# Editing a nanobody against an Anaerococcus acetyltransferase

The target is a GNAT family N-acetyltransferase from Anaerococcus, possibly a single domain of it: MYRQENPRIYIEKINRQTAMDLKYWGKFEDPRLSGYNYGDLSDFEINFWYNSVSTPRKRYFAVKKSEDDRFIGFLGLKNYNPLTKRSKLGIVFDPNYVSDGFGYEAMNQFLDYYFIVLKFKEMLLEVNLFNERAINLYKKLGFKECGYTSEIFENQKIDVDERYFEKKHDIIYSKILIMNLKKDDYYEL

The starting binder is a 122-residue nanobody: QVQLQESGGGSVQPGGSLTLSCAASGYGVSYLNRGWFRQAPGKENEGVAAIDSEEGKATYADSVKGRFTISRDNAKDTVYLRMNSLKPEDTAIYYCASDSSGVRLRLDFDYWGQGTQVTVSS

A model of the two together, with the target as the first chain:
């Protein structure tokens, strides 16, 4: 079991006041990551986002720095199913706080909550195949590849790299890796 | 390609009503969140109303709450903005927009219509 004395971050349920701090987030320069530039959202768009993640089938959490309570990331459970004990993870960090190990720390804290407190048995996620850094993080946490899909990509003005994307009928699709993590496999690491 | 076509704009006296329509066409349009934005002369673009694709939950700007209603007809891939109790301040070009609710929960209104004029004057 992962443990860290004096953790740099803590996790709590997200509220509207915290969500409004998304507008202070940084910006990715990679056009394939433009869909994660939450700092560009207006107050209206943030309110729409918050309302859309505050539904019975979703559970969203803020990642905050212990030092100053700064909102630096969020984790979300989609397809939240207390009967099957499965859900799908979404995770996003402020571009200013990527590459500092916060993602790994947040995921280890959250997985303990998810498996031990919520008593869930399996976590799923979907990740764009181009996002090799995220895929490597998930593998380090013990996630295993379990499928592939594709979805219409939000940025239709990118250059198509056929390793990661495909174009059908003038529509760009992103190749998506599906991964899972089971409780027993996580704690045997 | 996703294409959005607005209709229903026009002129009306204060207190009047209009309903705007936005028909969507293209692959995957049923999975997109939809919204209405407006731009008045000399002002910045502002969000008016949006409706999520998964559960149909609506969000409104404070300036239009209680007067405007957004709704969605999935069989026709069309969203509507019913505008009641119109005020001169509602005069603007109204744009239909859509985003993606795909793998990442991201709100970028990436696709926009050409706009329809709404004018509220005596």
């Amino acid at each position: 079991m992962y443990r860290q004395e004096n953790p740099r971050i803590y996790i709590e349920k997200i509220n509207r006041q915290t969500a409004m701090d998304l507008k202070y987030w940084g910006k990715f320069e990679d056009p394939r990551l433009s869909g994660y530039n939450y700092g560009d959202l207006s107050d209206f768009e943030i309110n729409f986002w918050y309302n859309s993640v505050s539904t019975p089938r979703k559970r969203y959490f803020a990642v905050k720095k212990s030092e100053d309570d700064r909102f630096i990331g969020f984790l979300g459970l989609k397809n939240y199913n207390p009967l099957t004990k499965r859900s799908k993870l979404g995770i996003v960090f402020d571009p200013n706080y990527v590459s500092d190990g916060f993602g790994y720390e947040a995921m280890n804290q959250f997985l303990d909550y998810y498996f031990i407190v919520l008593k869930f048995k399996e976590m799923l996620l979907e990740v764009n195949l181009f996002n090799e850094r995220a895929i490597n993080l998930y593998k380090k946490l013990g996630f295993k590849e379990c499928g592939y899909t594709s979805e219409i990509f939000e940025n239709q003005k990118i250059d198509v790299d056929e390793r990661y994307f495909e174009k059908k009928h003038d529509i760009i699709y992103s190749k998506i890796l599906i991964m899972n993590l089971k409780k027993d496999d996580y704690y045997e690491l | 390609q996703v294409q959005l076509q607005e209709s229903g704009g026009g002129s009306v006296q204060p207190g009047g009503s209009l309903t705007l329509s936005c028909a969507a066409s293209g692959y995957g349009v049923s999975y997109l969140n939809r919204g209405w934005f407006r731009q008045a002369p000399g002002k910045e673009n502002e969000g008016v109303a949006a409706i999520d694709s998964e559960e149909g939950k609506a969000t409104y700007a404070d300036s239009v709450k209680g007067r405007f209603t957004i709704s969605r007809d999935n069989a026709k891939d069309t969203v509507y903005l019913r505008m009641n109790s119109l005020k001169p301040e509602d005069t603007a070009i109204y744009y239909c927009a859509s985003d993606s609710s795909g793998v990442r929960l991201r709100l970028d209104f990436d696709y926009w219509g050409q706009g329809t004029q709404v004018t509220v004057s005596s």

Numbering runs sequentially along each chain, not by an antibody scheme. All structures here are computed, and all binding outcomes are predictions drawn from them, not measurements.

The site centers on the target's helical Phe44, Phe48 and Trp49, which meet the binder's CDR2 and CDR3 loops and neighboring residues. CDR3 also follows the target's Gly35 to Tyr38, while CDR1 reaches its Ile152. Each candidate is made from the running best and compared with it.

## p.Glu55Met

What does methionine do at this CDR2 position?

Predicted binding hardly changes, and the edit is dropped. Glutamate rests against target Thr55. The uncharged methionine also reaches target Pro56, without apparent benefit.

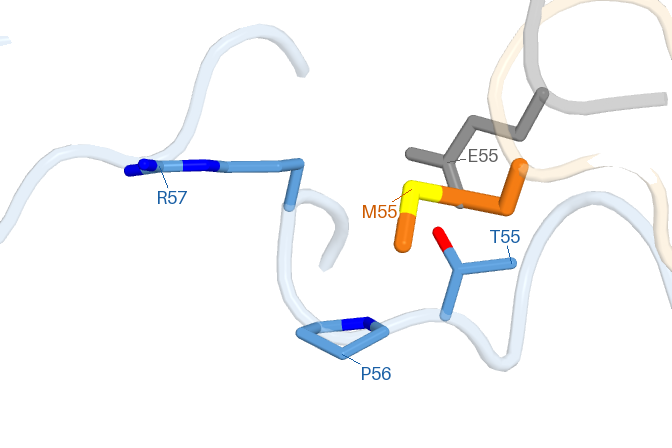
Binder p.Glu55Met beside target Thr55, Pro56 and Arg57, with the old side chain gray, the new one orange and target residues blue. Dashes in these pictures mark polar contacts in a single prediction; the text goes by what most predictions agree on, which may be fewer bonds.

## p.Leu105Arg

How does arginine fare in place of a CDR3 leucine?

It is predicted to strengthen binding and joins the running best. The contacts do not explain why: leucine's backbone hydrogen bond to target Tyr38 disappears, and arginine lies near the similarly charged target Lys58.

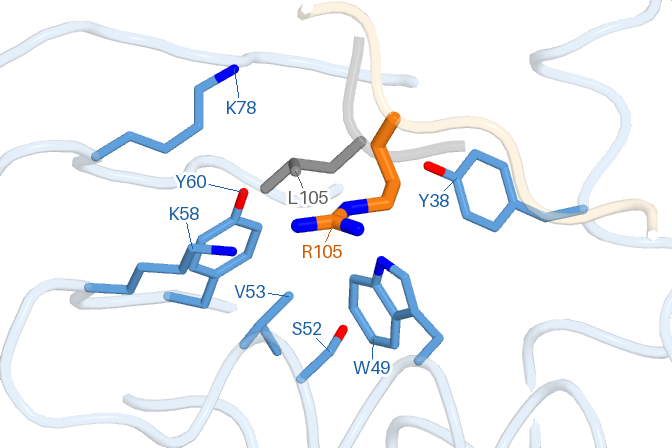
Binder p.Leu105Arg with target Tyr38, Trp49 and Lys58.

## p.Ser100Thr/p.Ser101Tyr

What if two CDR3 serines grow larger?

The candidate performs about the same in silico and is set aside. Threonine keeps serine's contact with target Glu154. Tyrosine lies against target Ile152, which Ser101 only grazed, but the added bulk brings no evident gain.

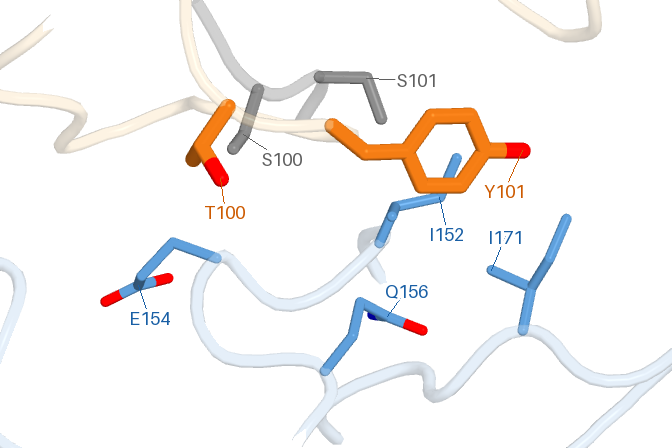
Binder p.Ser100Thr/p.Ser101Tyr near target Ile152 and Glu154, with the old binder laid onto the new pose.

## p.Gly102Ile

What happens when this CDR3 glycine gains a side chain?

The edit is expected to hurt and is dropped. Glycine skims target Glu151 and Ile152. Isoleucine presses on Ile152 and binder Arg105 gains target Tyr36, but binder Ser100 loses target Glu154. The loop may need glycine's small size or flexibility.

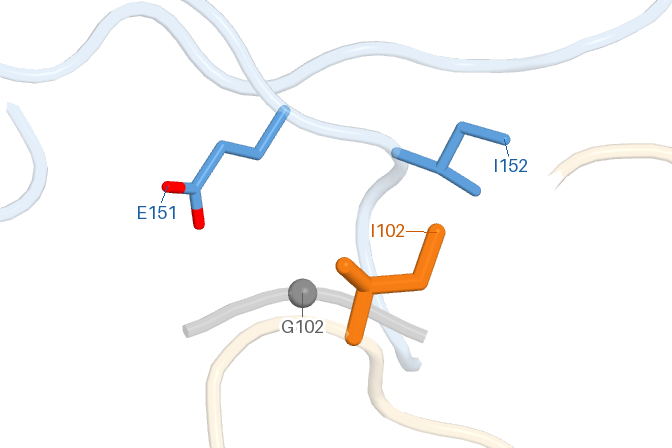
Binder p.Gly102Ile beside target Glu151 and Ile152.

## p.Tyr27Phe/p.Ala50Leu/p.Arg104Leu

How does a more hydrophobic residue in each CDR work out?

This candidate is far less likely to bind, by the model, and is discarded. Beforehand, Tyr27 touches target Ile152 and Ile171, Ala50 sits against target Phe44 and Phe48, and Arg104 forms a salt bridge with target Glu126. Afterward the binder cannot be placed reliably, and no single edit can be blamed.

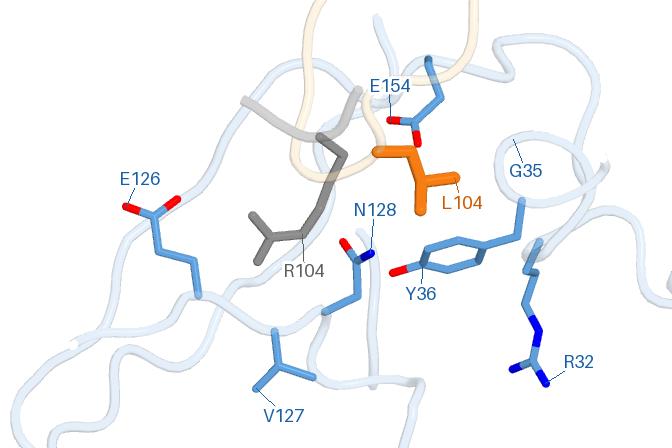
Binder p.Arg104Leu with target Tyr36, Glu126 and Glu154.

## p.Ser100Arg/p.Asp108Arg

What comes of two more arginines in CDR3?

Together they are predicted to boost binding, and both are kept. Asp108 sat near target Glu45, like charge against like, whereas Arg108 forms a salt bridge with target Asp40 and touches Leu41. Arg100 keeps serine's contact with target Glu154 and adds a hydrogen bond to its backbone. Positive charge plausibly suits these acidic surroundings.

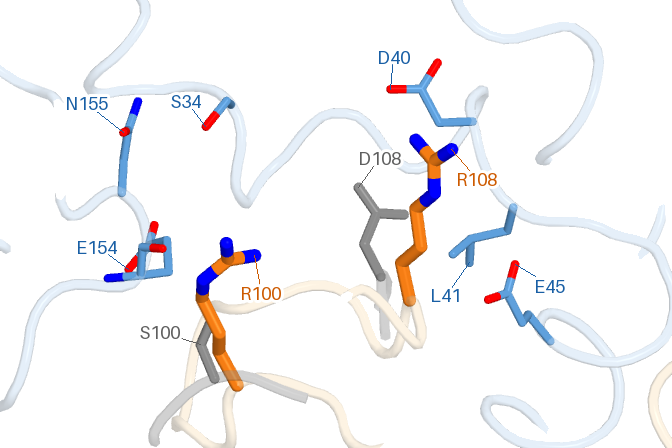
Binder p.Ser100Arg/p.Asp108Arg with target Asp40, Leu41, Glu45 and Glu154.

## p.Asp52Trp/p.Lys57Asn/p.Thr59Met

How does CDR2 respond to these three edits?

The candidate underperforms in silico, so the running best stands. Trp52 extends from target Phe48 to Asn51 and Ser52, and Met59 reaches target Phe44. However, Thr59's hydrogen bond to target Asn51 goes, Asn57 loses lysine's hold on the target, and binder Glu54 loses its salt bridge to target Lys58. Extra packing seems a poor trade for these polar links.

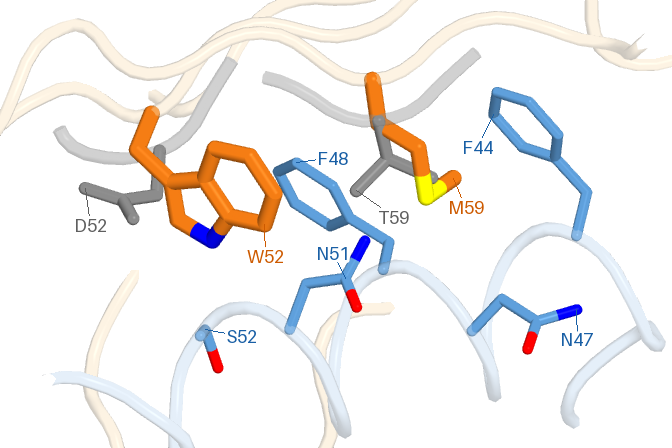
Binder p.Asp52Trp/p.Thr59Met against target Phe44, Phe48, Asn51 and Ser52.

## p.Lys57Asp/p.Val103Pro

What about a charge reversal in CDR2 with a proline in CDR3?

Predicted binding stays level, and neither edit is kept. Asp57 gives up lysine's packing on target Asn51 and its hydrogen bond to the target Ser54 backbone. Pro103 meets target Glu151, where valine only brushed Glu126, and binder Arg104 gains a hydrogen bond to target Tyr36. Gains and losses may cancel.

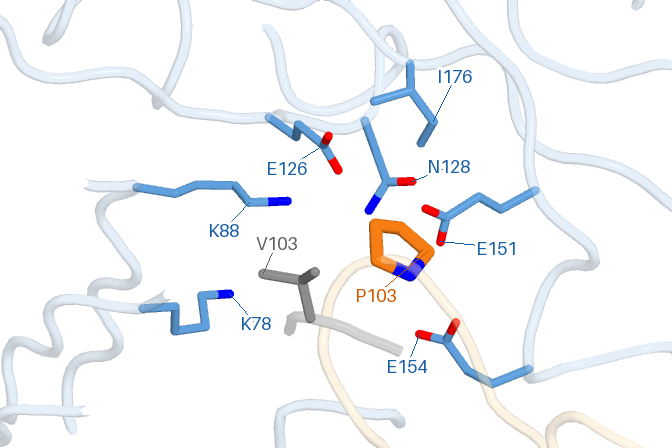
Binder p.Val103Pro with target Glu126, Glu151 and Glu154.

## p.Ile51Phe

Does an aromatic ring matter at this CDR2 position?

It is expected to make little difference and is left out. Both side chains are only marginally in touch with target Phe48. Nearby, binder Glu55 gains salt bridges to target Arg57 and Lys58, while binder Lys57 loses target Asn51 and Ser54.

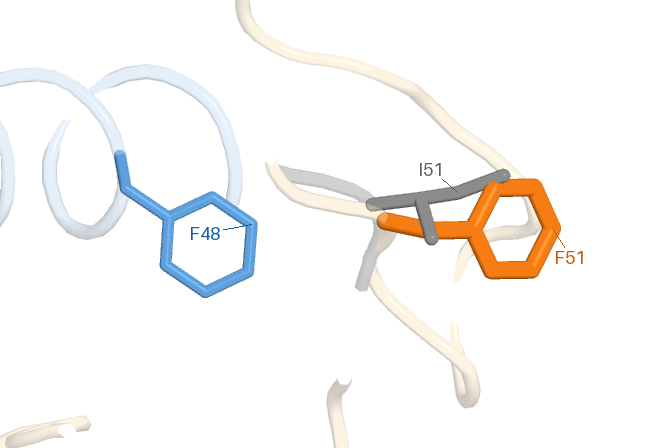
Binder p.Ile51Phe near target Phe48.

## p.Asp52Leu/p.Arg106Lys

What follows from leucine in CDR2 and lysine in CDR3?

The pair is predicted to weaken binding and is dropped. Leu52 adds target Ser52 to the Phe48 contact, but binder Glu54 and Glu55 lose their polar links to the target. Lys106 retains only target Tyr38, forfeiting arginine's hydrogen bonds to the target backbone at Ser34 and Asn37. Preserving charge does not preserve these contacts.

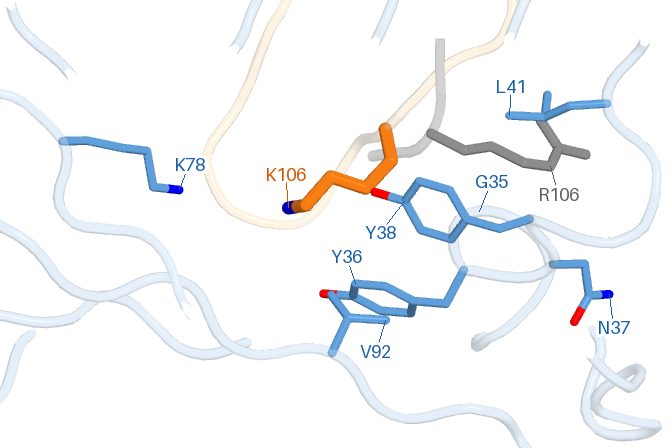
Binder p.Arg106Lys beside target Gly35, Asn37 and Tyr38.

## p.Phe109Tyr/p.Tyr111Gly

What happens when the aromatics ending CDR3 change?

The model makes binding less likely, and both edits are discarded. Phe109 lies against target Glu45 and Phe48, with a backbone hydrogen bond to Glu45, while tyrosine scarcely reaches either. Binder Arg108 also loses its salt bridge to target Asp40. Position 111 has no lasting target contact either way, though glycine could loosen the loop.

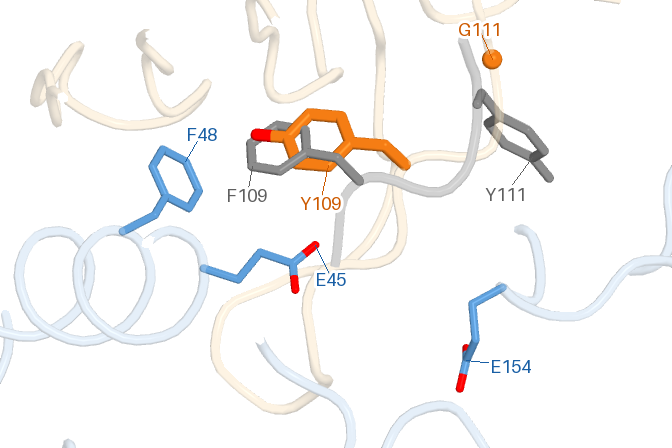
Binder p.Phe109Tyr/p.Tyr111Gly with target Glu45, Phe48 and Glu154.

## p.Arg105Leu/p.Tyr111Ile

What if leucine returns to CDR3 alongside an isoleucine?

The in silico result is much the same, so the running best stays. Arg105, by now hydrogen-bonded through its backbone to target Tyr38, gives way to leucine against target Gly35, Tyr36 and Glu154. Binder Leu107 loses target Phe48 and Trp49, and position 111 remains unengaged. Arginine's earlier advantage may depend on context.

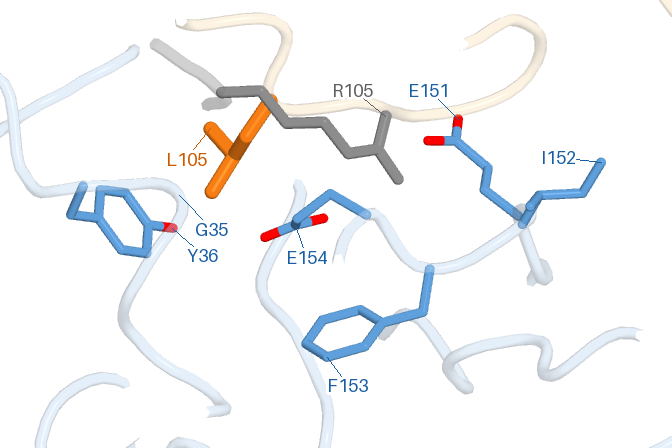
Binder p.Arg105Leu with target Gly35, Tyr36 and Glu154.

## p.Tyr27Trp/p.Ala50Lys

How do larger side chains in CDR1 and CDR2 fare?

They are predicted to diminish binding sharply and are dropped. Trp27 loses tyrosine's contacts with target Ile152, Ile171 and Tyr173, including a hydrogen bond to the last. Lys50 still meets target Phe44 and Phe48, but brings bulk and charge to a nonpolar patch. Either edit could be responsible.

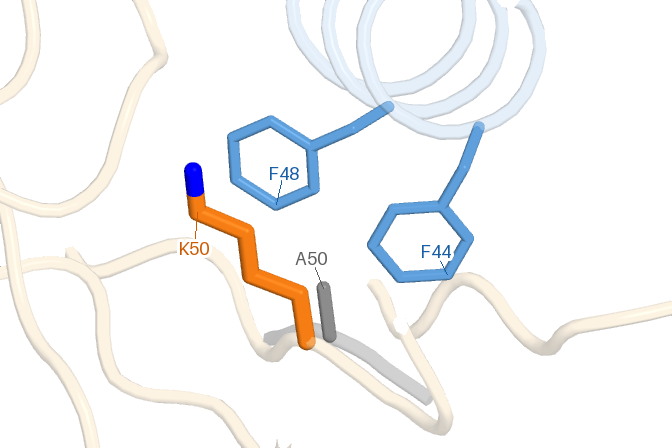
Binder p.Ala50Lys against target Phe44 and Phe48.

## p.Val103Ile/p.Leu107Pro

What do these two nonpolar swaps do in CDR3?

The candidate outperforms the running best in silico and replaces it. Where valine grazed target Glu126, Ile103 settles against target Ser52, Val53 and Lys58. Pro107 keeps leucine's contacts with target Phe48 and Trp49, adds Leu41, and may stiffen the loop. The predicted gain comes despite binder Arg108 losing its salt bridge to target Asp40.

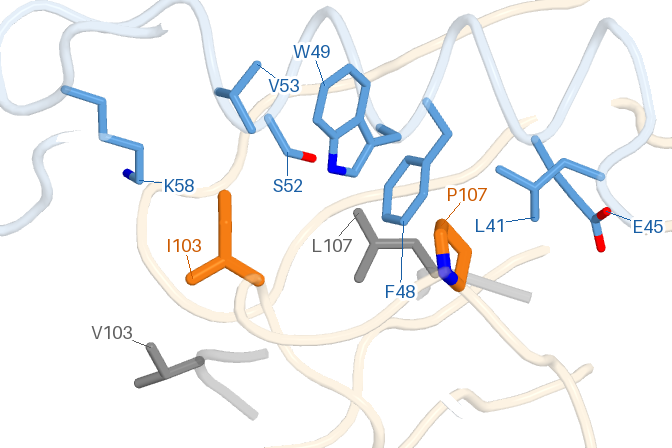
Binder p.Val103Ile/p.Leu107Pro with target Leu41, Phe48, Trp49, Val53 and Lys58.

## p.Glu54Asp/p.Asp99Val/p.Arg106Ser

How does a shorter CDR2 acid combine with two fewer charges in CDR3?

The combination is expected to help, and all three edits carry forward. Asp54 preserves the salt bridge to target Lys58, and Val99 loses aspartate's faint contact with target Phe48. Ser106 gives up arginine's salt bridge to target Asp40 but hydrogen-bonds to the target backbone at Gly35 and Asn37. Binder Ile103 now reaches target Glu126 and Glu151, although binder Arg104 loses its salt bridges to both. The loop may simply seat better.

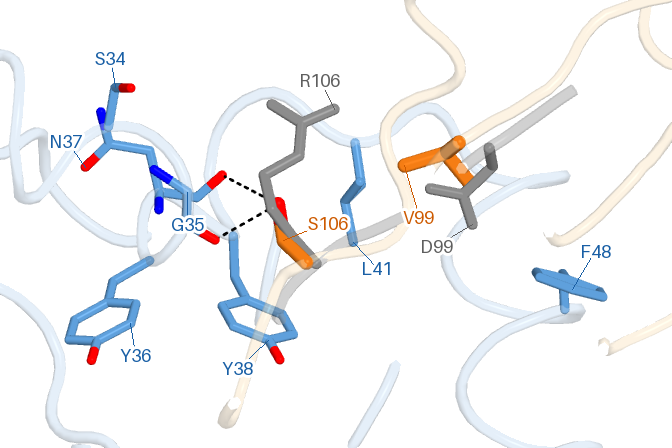
Binder p.Asp99Val/p.Arg106Ser with target Gly35, Asn37, Tyr38 and Phe48.

## p.Lys57Thr/p.Arg104Gly/p.Ser106Arg

What if CDR2 takes a threonine while CDR3 trades one arginine for another?

No real change in binding is predicted, and the edits are set aside. Thr57 keeps target Asn51 and adds Ser52. Gly104 sheds arginine's packing on target Tyr36 and Gly90 to Val92, while Arg106 restores the salt bridge to target Asp40, perhaps compensating.

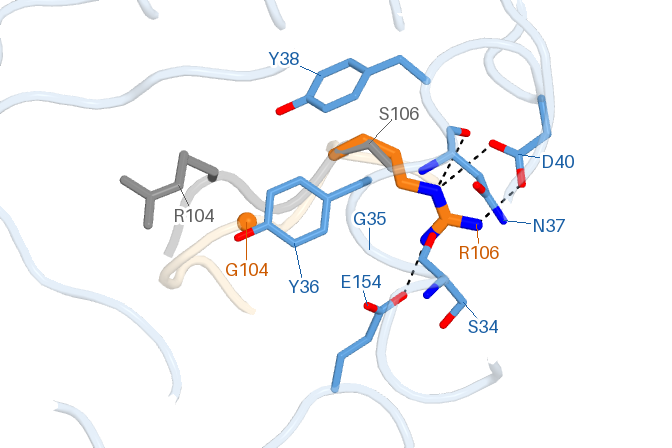
Binder p.Arg104Gly/p.Ser106Arg with target Gly35, Tyr36, Tyr38 and Asp40.

## p.Lys57Trp/p.Ser106Asn

How do tryptophan in CDR2 and asparagine in CDR3 compare?

They are expected to hurt, and neither is kept. Trp57 touches target Thr55 instead of Asn51. Asn106 reproduces serine's hydrogen bonds, yet binder Ile103 and Arg104 lose their backbone bonds to target Glu151 and Tyr38, respectively. The added bulk may unsettle neighboring residues.

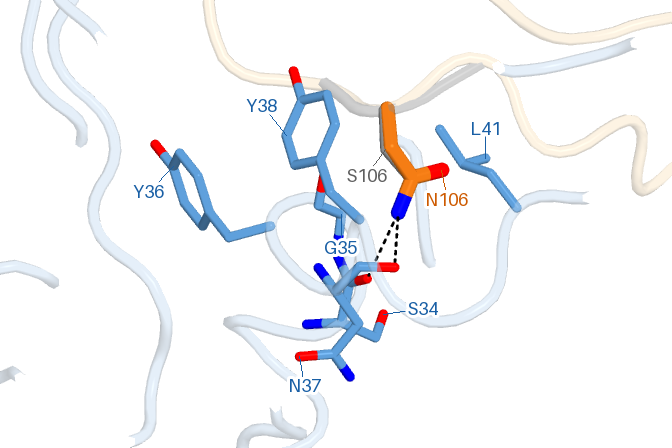
Binder p.Ser106Asn beside target Gly35, Asn37, Tyr38 and Leu41.

## p.Gly102Leu/p.Ile103Val

What happens when one CDR3 residue grows and its neighbor shrinks?

Binding is predicted to weaken, so the running best stands. The binder shifts position. Leu102 meets target Tyr38 and Trp49, where glycine skimmed Glu151, and Val103 moves to target Lys78, abandoning isoleucine's contacts with Glu126, Val127 and Ile176. As with isoleucine at 102, replacing glycine may disturb the loop.

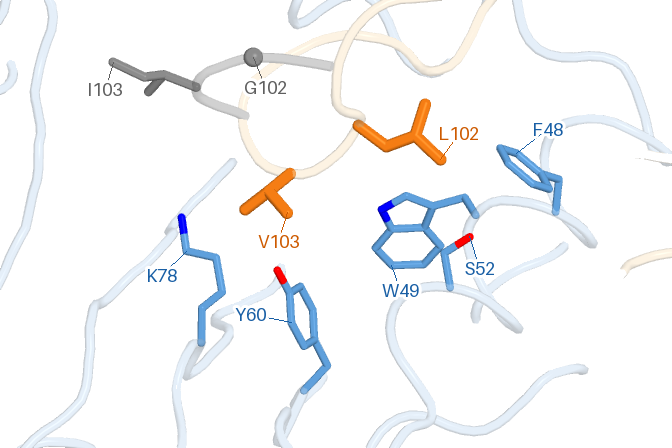
Binder p.Gly102Leu/p.Ile103Val with target Trp49 and Lys78, with the old binder laid onto the new pose.

## Which design comes out best?

It carries p.Glu54Asp/p.Asp99Val/p.Ser100Arg/p.Val103Ile/p.Leu105Arg/p.Arg106Ser/p.Leu107Pro/p.Asp108Arg. It far outperforms the starting binder in silico, and its interface is modeled with confidence.

Its sequence is: QVQLQESGGGSVQPGGSLTLSCAASGYGVSYLNRGWFRQAPGKENEGVAAIDSDEGKATYADSVKGRFTISRDNAKDTVYLRMNSLKPEDTAIYYCASVRSGIRRSPRFDYWGQGTQVTVSS

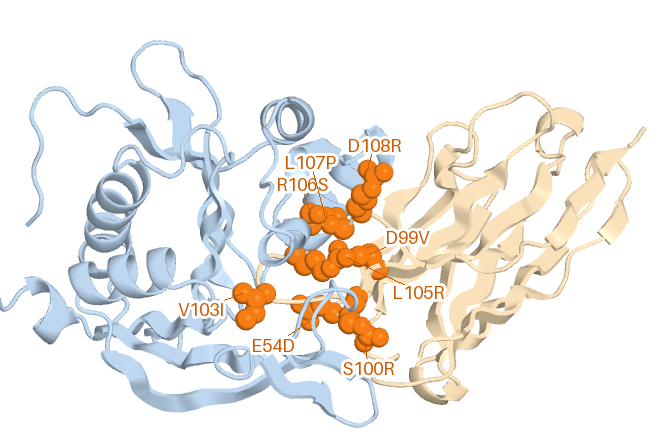
The whole final complex, with the target pale blue, the binder pale orange and side chains that differ from the start as orange spheres.

## What does this target want from a binder?

The predictions favor close, mostly nonpolar cover for the target's Phe44, Phe48 and Trp49, supplied by binder Phe37, Ala50, Pro107 and Phe109. Beside this patch, they favor polar CDR2 residues: Asp52 near target Ser52, acids at 54 and 55 facing target Lys58, and Thr59 hydrogen-bonding to target Asn51.

In CDR3, they favor flexible Gly102, hydrophobic Ile103 against target Val127 and Ile176, and hydrogen bonds from binder positions 104 to 106 to the target's Gly35 to Tyr38 stretch, where serine or arginine serves at 106. Arginines at 100 and 108 are favored as a pair, with positive charge at 108 facing target Asp40.

The predictions argue against bulk at binder position 102 and against trading CDR2's polar links for packing. They also advise caution in changing binder Tyr27 or enlarging Ala50, since both large predicted losses involve these positions, though always together.